# Nanobody substitutions against a Flavobacteriaceae LTXXQ motif protein

A helical surface rich in polar and charged side chains poses a chemical problem: water already satisfies most of its groups, and a binder must compensate for the water it displaces. We study this problem on an LTXXQ motif family protein from Flavobacteriaceae, possibly a single domain of it, with a nanobody (VHH) as the binder. All complexes here are computer models, and all binding outcomes are predicted from them rather than measured.

Target sequence: MKKIIFTCLLLIGFATTSFAQSDKIKEIATEKVEELNAQIIKGDASAALTDAQKEEIATIHINRIKEYRKAKKSGSSDEELKAVNKKYFKQIFSEVLTKEQRLANKAGKDK

Starting nanobody: EVQLVESGGGVVQPGGSLRLSCVASRITTFRYGMAWYRQTPGNQRDWLATILGNNYQFYADSVKGRFTVSRDNAKNTVYLQMNSLRPEDTALYYCRDHSYEYWGQGTLVTVSS

This is the structural model for those sequences.
Amino acid sequence: MKKIIFTCLLLIGFATTSFAQSDKIKEIATEKVEELNAQIIKGDASAALTDAQKEEIATIHINRIKEYRKAKKSGSSDEELKAVNKKYFKQIFSEVLTKEQRLANKAGKDK
Amino acid sequence: EVQLVESGGGVVQPGGSLRLSCVASRITTFRYGMAWYRQTPGNQRDWLATILGNNYQFYADSVKGRFTVSRDNAKNTVYLQMNSLRPEDTALYYCRDHSYEYWGQGTLVTVSS
Repeated sequence: MKKIIFTCLLLIGFATTSFAQSDKIKEIATEKVEELNAQIIKGDASAALTDAQKEEIATIHINRIKEYRKAKKSGSSDEELKAVNKKYFKQIFSEVLTKEQRLANKAGKDK
Repeated sequence: EVQLVESGGGVVQPGGSLRLSCVASRITTFRYGMAWYRQTPGNQRDWLATILGNNYQFYADSVKGRFTVSRDNAKNTVYLQMNSLRPEDTALYYCRDHSYEYWGQGTLVTVSS
């Protein structure tokens, strides 16, 4: 009887922890997309992200957060963690954003 | 600075296949985020697929499972493999470099019986 109760509690705890972790990563990625889009719009309202770009950037952030957390668990230095972020932000700015959106982003930072 | 040339369009029967190519000029600062669009007369260009430098691929729901985007970096070329073609896929197909917002002339795909 005690073993059965213990097994059920472990399974419930494992499932809820895994689900909460996945939802949190997606929530953080969505927040980062919204922050970037708001800053772009602040610089130039006509340069807003498209729906396709939002999906692309969200996926990049999901992978960034996963790699960052894995590296941190493995004892990576602050410099190595910064390099993970730099790689993914370079991809967003170099491969997803248009020239006009990069200019709008810079202008939004200055406001 | 980036020049884009689409090719591989033509006439094909429903259910057929075509492979489109997009050749980009090579530069030291070239960015590898490339996308495919299509346009029918009187309509805006519709996004179909994107491929990023790390080979991440994204598809519009209308083509998911039928179209595959790929790249050959040695040739500065992006491909669109189109399978199970339907009459509604008839359009002018364009590639685009998101970073520089360049468009090519497009390549015409006609799907008719």

Numbering is sequential along each chain and follows no antibody scheme. Each variant is built on, and compared with, the baseline, meaning the best design so far. The starting nanobody has no reliably modelled position on the target.

## Variant 1: p.Leu52Ala

Binder Leu52, in CDR2, has no assignable contacts yet. Owing to p.Leu52Ala, the complex is predicted to weaken. The binding geometry remains uncertain, so we cannot tie the loss of these aliphatic carbons to any target partner.

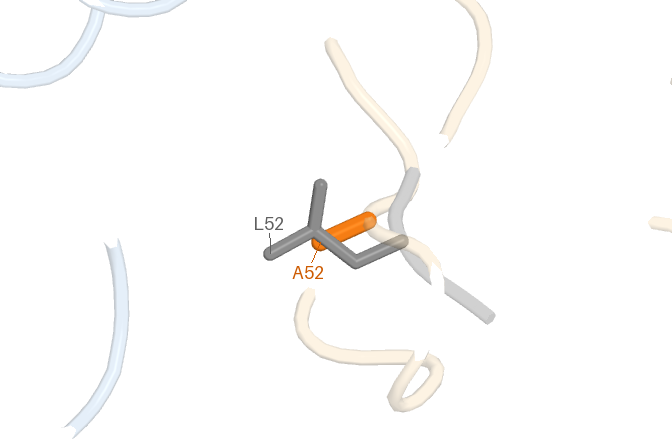
Close-up of p.Leu52Ala with the old binder overlaid on the new pose, the old side chain gray and the new one orange, and no target residue (blue in other close-ups) near enough to draw. In every panel, a dashed line is a polar contact in that particular model; the description keeps to bonds found in a majority of the models.

## Variant 2: p.Leu52Ile

The same leucine becomes its isomer, which branches nearer the backbone. Due to p.Leu52Ile, the modelled interaction is undermined. No dependable pose emerges, but since size is conserved, side-chain shape may matter here.

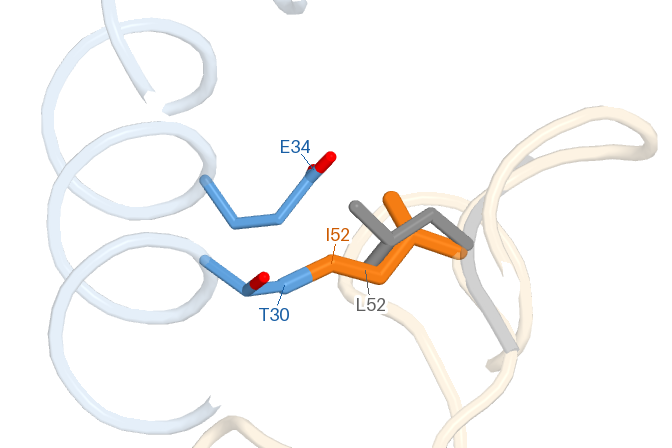
p.Leu52Ile near target Thr30 and Glu34, with the old binder overlaid on the new pose.

## Variant 3: p.Tyr32Asn

Binder Tyr32 is a CDR1 aromatic whose partners are so far unknown. If we introduce p.Tyr32Asn, what we see is looser predicted binding. A small amide offers less surface than a ring, although this unsettled model has no contacts to confirm that explanation.

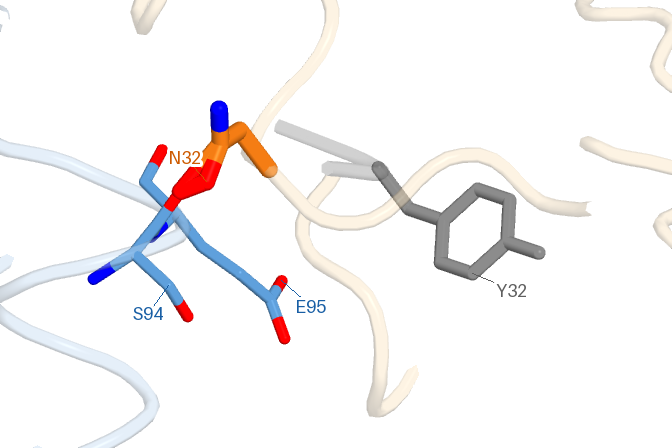
p.Tyr32Asn with target Ser94 and Glu95.

## Variant 4: p.Tyr56Ser

Binder Tyr56, in CDR2, likewise has no established partner. The p.Tyr56Ser variant looks, in prediction, like a worse binder than the baseline. Serine keeps a hydroxyl but gives up the ring, and with the nanobody's placement still unresolved, the cause stays open.

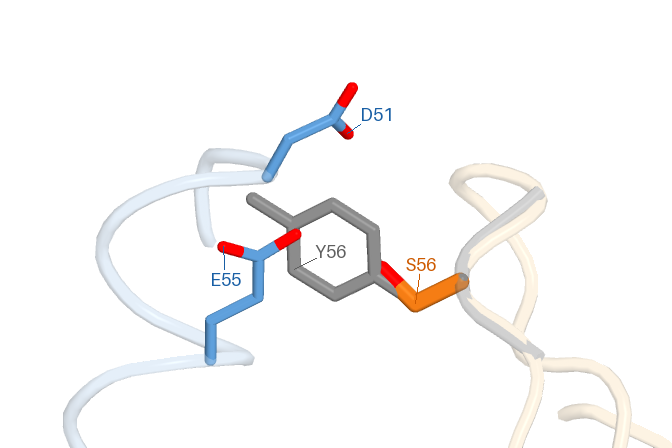
p.Tyr56Ser near target Asp51 and Glu55, with the old binder overlaid on the new pose.

## Variant 5: p.Glu101Asp

Binder Glu101, in CDR3, has no contacts we can trust, and aspartate holds the same charge on a shorter chain. Introducing p.Glu101Asp is predicted to raise binding to the target, and the substitution is carried forward.

The model now settles into a pose, yet Asp101 makes no persistent target contact. The contacts therefore do not explain the gain, and an indirect effect on the loop is only a possibility.

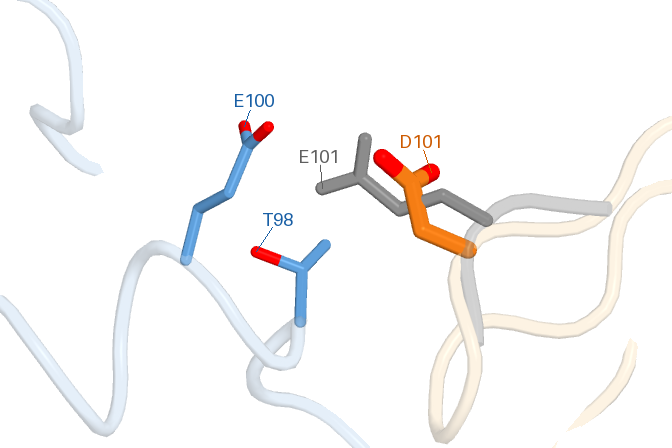
p.Glu101Asp with target Thr98 and Glu100.

## Variant 6: p.Ser99Arg

Binder Ser99, in CDR3, hydrogen-bonds to the backbone of target Ser94, while its own backbone bonds to target Arg102. Owing to p.Ser99Arg, the modelled complex weakens. The pose becomes uncertain again. In this arrangement, a long cation may fit poorly so close to the target's backbone and Arg102.

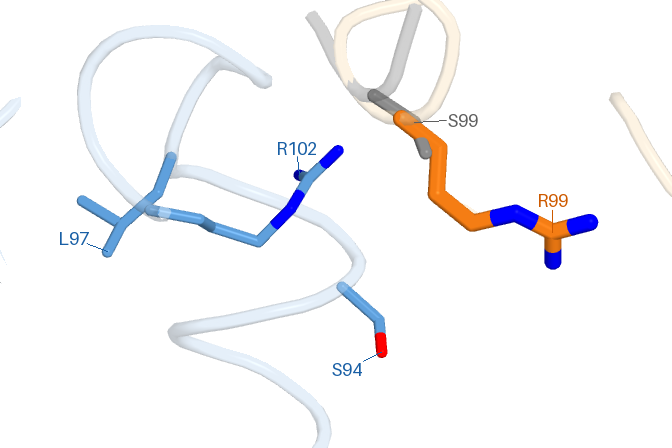
p.Ser99Arg with target Ser94, Leu97 and Arg102.

## Variant 7: p.Phe58Ile

Binder Phe58, in CDR2, lies against target Glu55, Glu56 and Thr59. Due to p.Phe58Ile, the predicted interaction is severely undermined, and no reliable pose survives.

Even charged side chains have nonpolar carbons against which a ring can rest. Isoleucine is hydrophobic too, but probably cannot cover this stretch of helix as a broad, flat ring does.

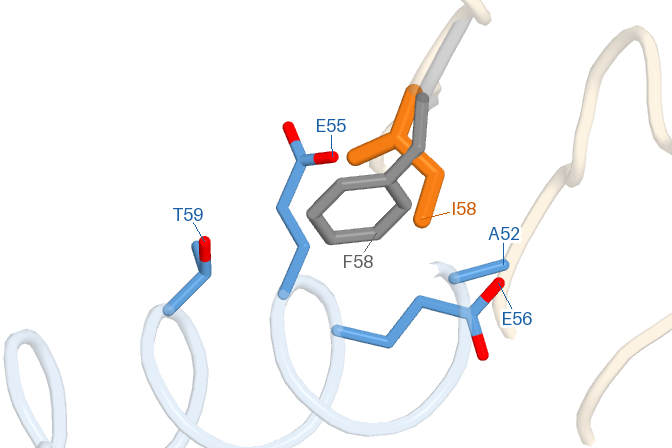
p.Phe58Ile overlaid on the earlier design's pose, with target Ala52, Glu55, Glu56 and Thr59.

## Variant 8: p.Gly33Arg

Binder Gly33, in CDR1, only grazes target Glu95. If we introduce p.Gly33Arg, what we see is tighter predicted binding, and the baseline becomes p.Gly33Arg+p.Glu101Asp.

Arg33 forms a salt bridge with target Glu56, rests against Glu95 and Val96, and hydrogen-bonds to Glu95 through its own backbone. Arginine plausibly suits this acidic patch because its tip pairs with a carboxylate while its stem supplies packing.

The pose also shifts. Binder His98 now leans on target Glu95, and binder Tyr100 contacts target Thr98 and hydrogen-bonds to the Val96 backbone. Binder Ser99 loses both its hydrogen bonds. The gain may reflect this whole rearrangement.

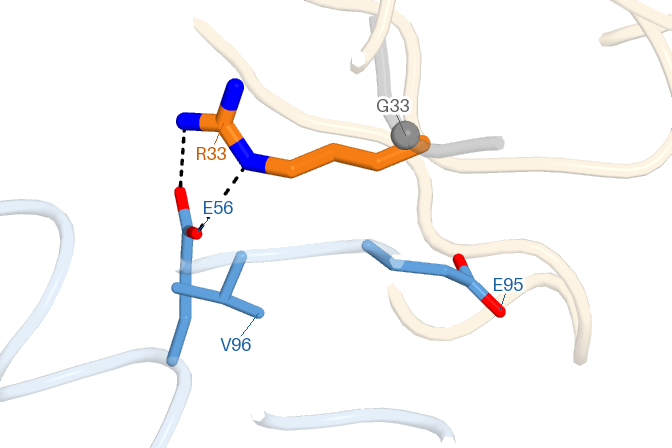
p.Gly33Arg with target Glu56, Glu95 and Val96.

## Variant 9: p.His98Thr

Binder His98, in CDR3, rests against target Glu95. The p.His98Thr variant looks like a much worse binder than the baseline in the model, which can no longer place it with confidence. Small, branched threonine may be unable to replace the packing surface of the imidazole ring.

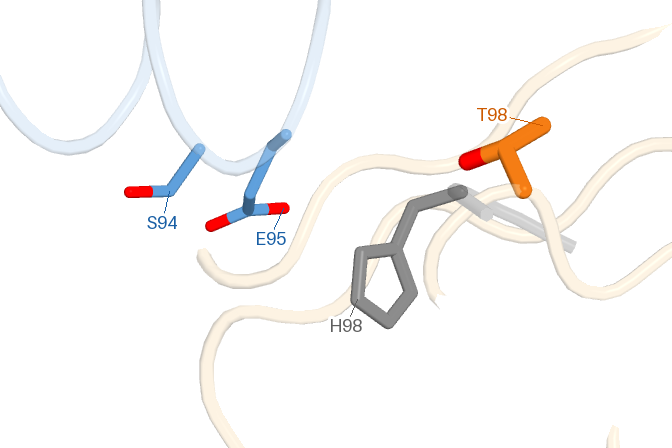
p.His98Thr with target Ser94 and Glu95.

## Variant 10: p.Ser99Arg

Since the pose shifted, binder Ser99 has had no lasting target contact. Introducing p.Ser99Arg is predicted to leave binding essentially intact, and the baseline keeps serine.

Arg99 merely brushes target Ser94. Binder His98 trades its packing on Glu95 for packing on Val96 and hydrogen bonds to the backbones of both, while binder Tyr100 loses its contacts with target Val96 and Thr98. These changes may roughly cancel. Compare variant 6: the same substitution appears to cost less once serine has no bonds to lose.

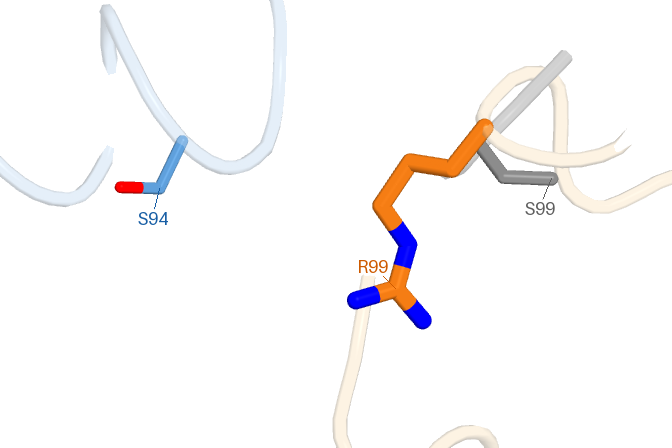
p.Ser99Arg with target Ser94.

## Variant 11: p.Leu52Phe

Binder Leu52 now makes a hydrophobic contact with target Ile60. Owing to p.Leu52Phe, the complex is predicted to weaken sharply, and its geometry becomes unreliable. The larger, rigid ring probably fits the space poorly. As with isoleucine earlier, being nonpolar does not seem sufficient.

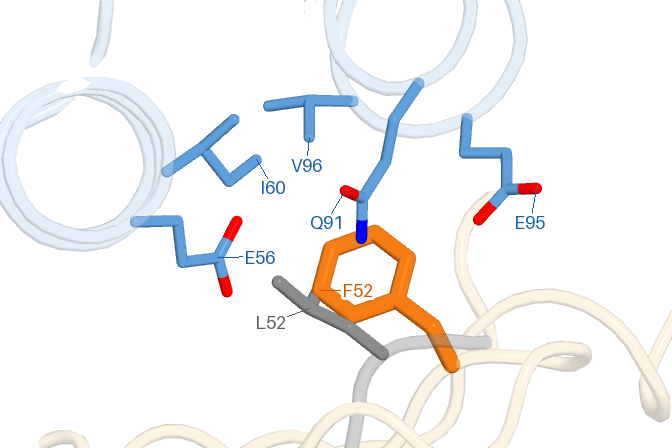
p.Leu52Phe with target Glu56, Ile60, Gln91, Glu95 and Val96.

## Variant 12: p.Arg33Ala

Binder Arg33 pairs with target Glu56, lies along Glu95 and Val96, and makes a backbone hydrogen bond to Glu95. Due to p.Arg33Ala, the modelled interaction is badly undermined, leaving no credible pose.

Alanine could still offer the backbone bond, but has neither charge nor reach. Together with the glycine comparison, this points to the arginine side chain as an anchor, without separating its charge from its packing.

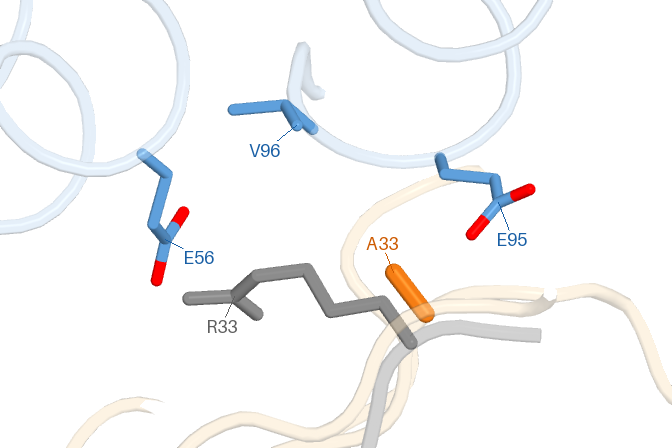
p.Arg33Ala with target Glu56, Glu95 and Val96.

## Variant 13: p.Tyr100Trp

Binder Tyr100, in CDR3, hydrogen-bonds to the backbone of target Val96 and sits against target Thr98. If we introduce p.Tyr100Trp, what we see is far looser predicted binding, with no settled pose.

Tryptophan is bulkier and holds its hydrogen-bond donor in a different place. Poor fit is a likely cause, since variant 10 loses the same tyrosine contacts at no clear cost, albeit with new ones nearby.

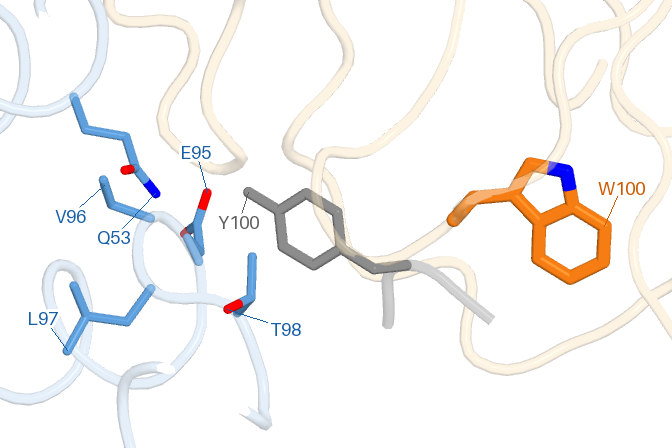
p.Tyr100Trp with target Gln53, Glu95, Val96, Leu97 and Thr98.

## Variant 14: p.Tyr56Ser

In the current baseline, binder Tyr56 lies against target Thr59 and Asn63 and hydrogen-bonds to Asn63. The p.Tyr56Ser variant looks, by prediction, like a far worse binder than the baseline. The pose is no longer dependable. Serine has now fared poorly in two backgrounds, perhaps because it is too small or too polar for this position.

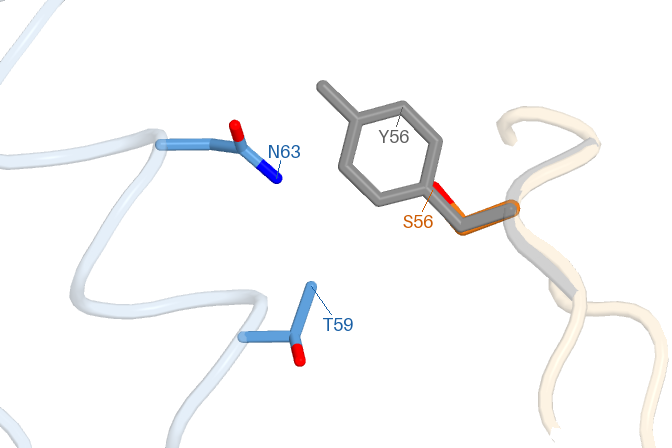
p.Tyr56Ser overlaid on the earlier design's pose, with target Thr59 and Asn63.

## Variant 15: p.Leu52Gly

Here binder Leu52, the partner of target Ile60, loses its entire side chain. Introducing p.Leu52Gly is expected to lower binding greatly, and the model finds no convincing placement. Glycine removes hydrophobic surface and may also loosen CDR2. Smaller, larger and differently branched replacements all fall behind, suggesting a specific fit for leucine.

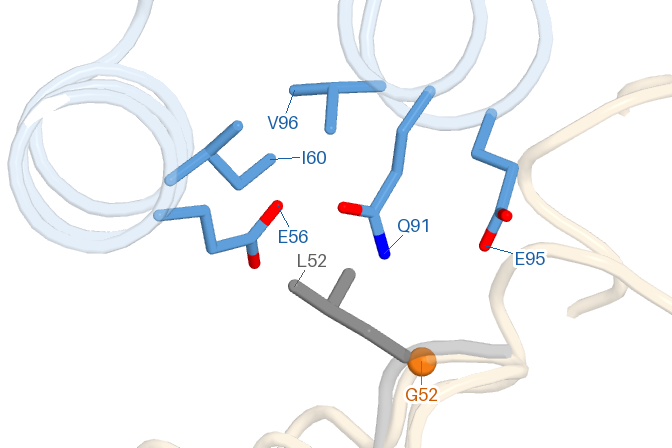
p.Leu52Gly overlaid on the earlier design's pose, with target Glu56, Ile60, Gln91, Glu95 and Val96.

## Variant 16: p.Tyr56Leu

Binder Tyr56, with its packing on target Thr59 and Asn63 and its hydrogen bond to the latter, now gives way to an aliphatic residue. Owing to p.Tyr56Leu, the complex is predicted to strengthen greatly, and Leu56 joins the baseline.

Leucine only skims Thr59 and Asn63, and the hydrogen bond is gone, so the contacts do not account for the gain. One inference consistent with the serine results is that this position prefers moderate nonpolar bulk and needs no hydroxyl.

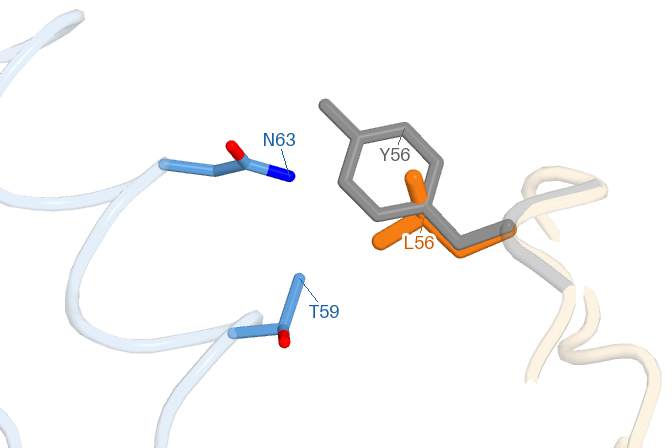
p.Tyr56Leu with target Thr59 and Asn63.

## Variant 17: p.Asn54Tyr

Binder Asn54, in CDR2, hydrogen-bonds to target Gln91. Due to p.Asn54Tyr, the predicted interaction is strongly undermined, and the pose falls into doubt. Two amides can pair neatly as donor and acceptor, whereas tyrosine probably carries its polar group too far out and may crowd the site.

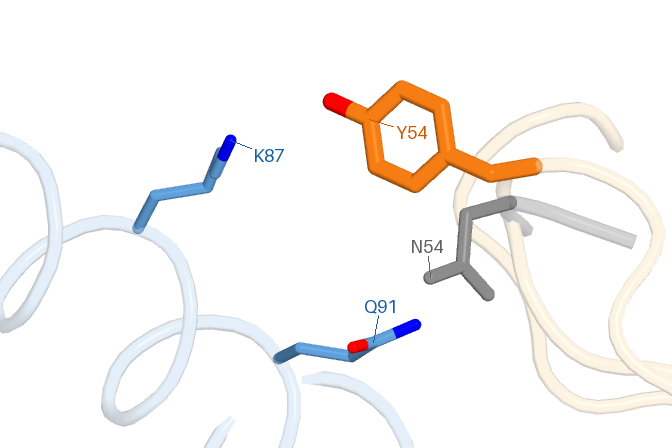
p.Asn54Tyr overlaid on the earlier design's pose, with target Lys87 and Gln91.

## Variant 18: p.His98Thr

Binder His98 still rests against target Glu95, now in the Leu56 background. If we introduce p.His98Thr, what we see is looser predicted binding, though the loss is milder than in variant 9.

This time a pose persists. Binder Thr98 hydrogen-bonds to the backbone of target Glu95, and binder Arg33 gains packing against Glu56, but binder Tyr100 loses its bond to the Val96 backbone. The new contacts apparently do not repay that bond and the missing ring.

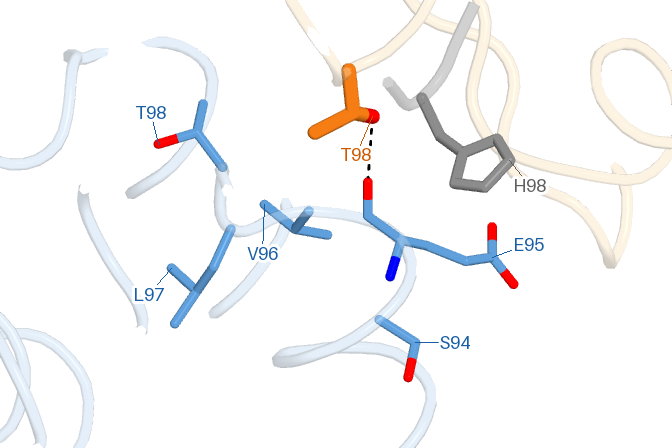
p.His98Thr with target Ser94, Glu95, Val96, Leu97 and Thr98.

## The resulting design

The best design overall is variant 16, p.Gly33Arg+p.Tyr56Leu+p.Glu101Asp. It is predicted to bind far better than the starting nanobody, with moderate confidence in the modelled interface.

Final nanobody: EVQLVESGGGVVQPGGSLRLSCVASRITTFRYRMAWYRQTPGNQRDWLATILGNNLQFYADSVKGRFTVSRDNAKNTVYLQMNSLRPEDTALYYCRDHSYDYWGQGTLVTVSS

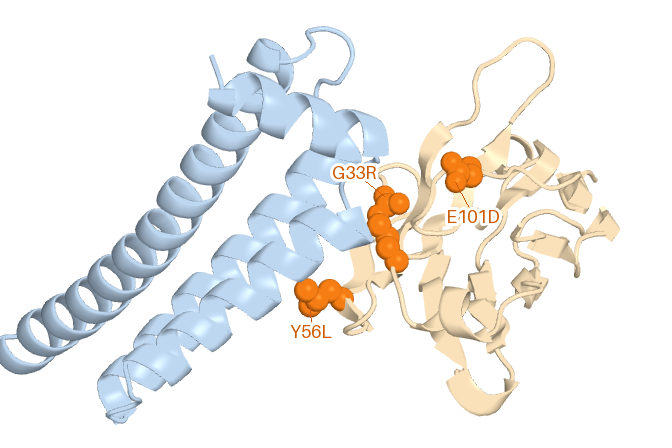
The whole final complex, with the target pale blue, the binder pale orange and side chains that differ from the start as orange spheres.

## What this target wants from a binder

The predictions favor a binder that spans two target segments: the helix from Ala52 to Asn63, and the helix and loop region from Gln91 to Lys99. Binder Arg33 links them, offering a long cation to Glu56 and packing to Glu95 and Val96.

On the first segment, the models prefer a flat ring at binder position 58, over Glu55, Glu56 and Thr59, and leucine at position 52, against Ile60. Leucine is also favored at binder position 56, despite its light contact. Binder Thr50 hydrogen-bonds to target Glu56 and framework Trp47 rests on target Ala52, though neither is tested by substitution.

On the second segment, the predictions favor a small amide at binder position 54 for Gln91, binder Tyr32 and His98 against Glu95, and binder Tyr100 beside target Val96 and Thr98. The backbone of binder Gly53 also bonds to Glu95. Binder Asp101 forms a salt bridge with target Lys99 in the final model, although that contact is not evident when the substitution first appears.

The predictions argue against shortening binder Arg33, replacing the rings at binder positions 32, 58 and 98 with smaller side chains, enlarging 54 or 100, reshaping 52, or placing serine at 56. Arginine at binder position 99 brings no predicted benefit. Overall, they favor charge pairing supported by well-fitted packing over extra bulk or extra hydrogen bonds alone.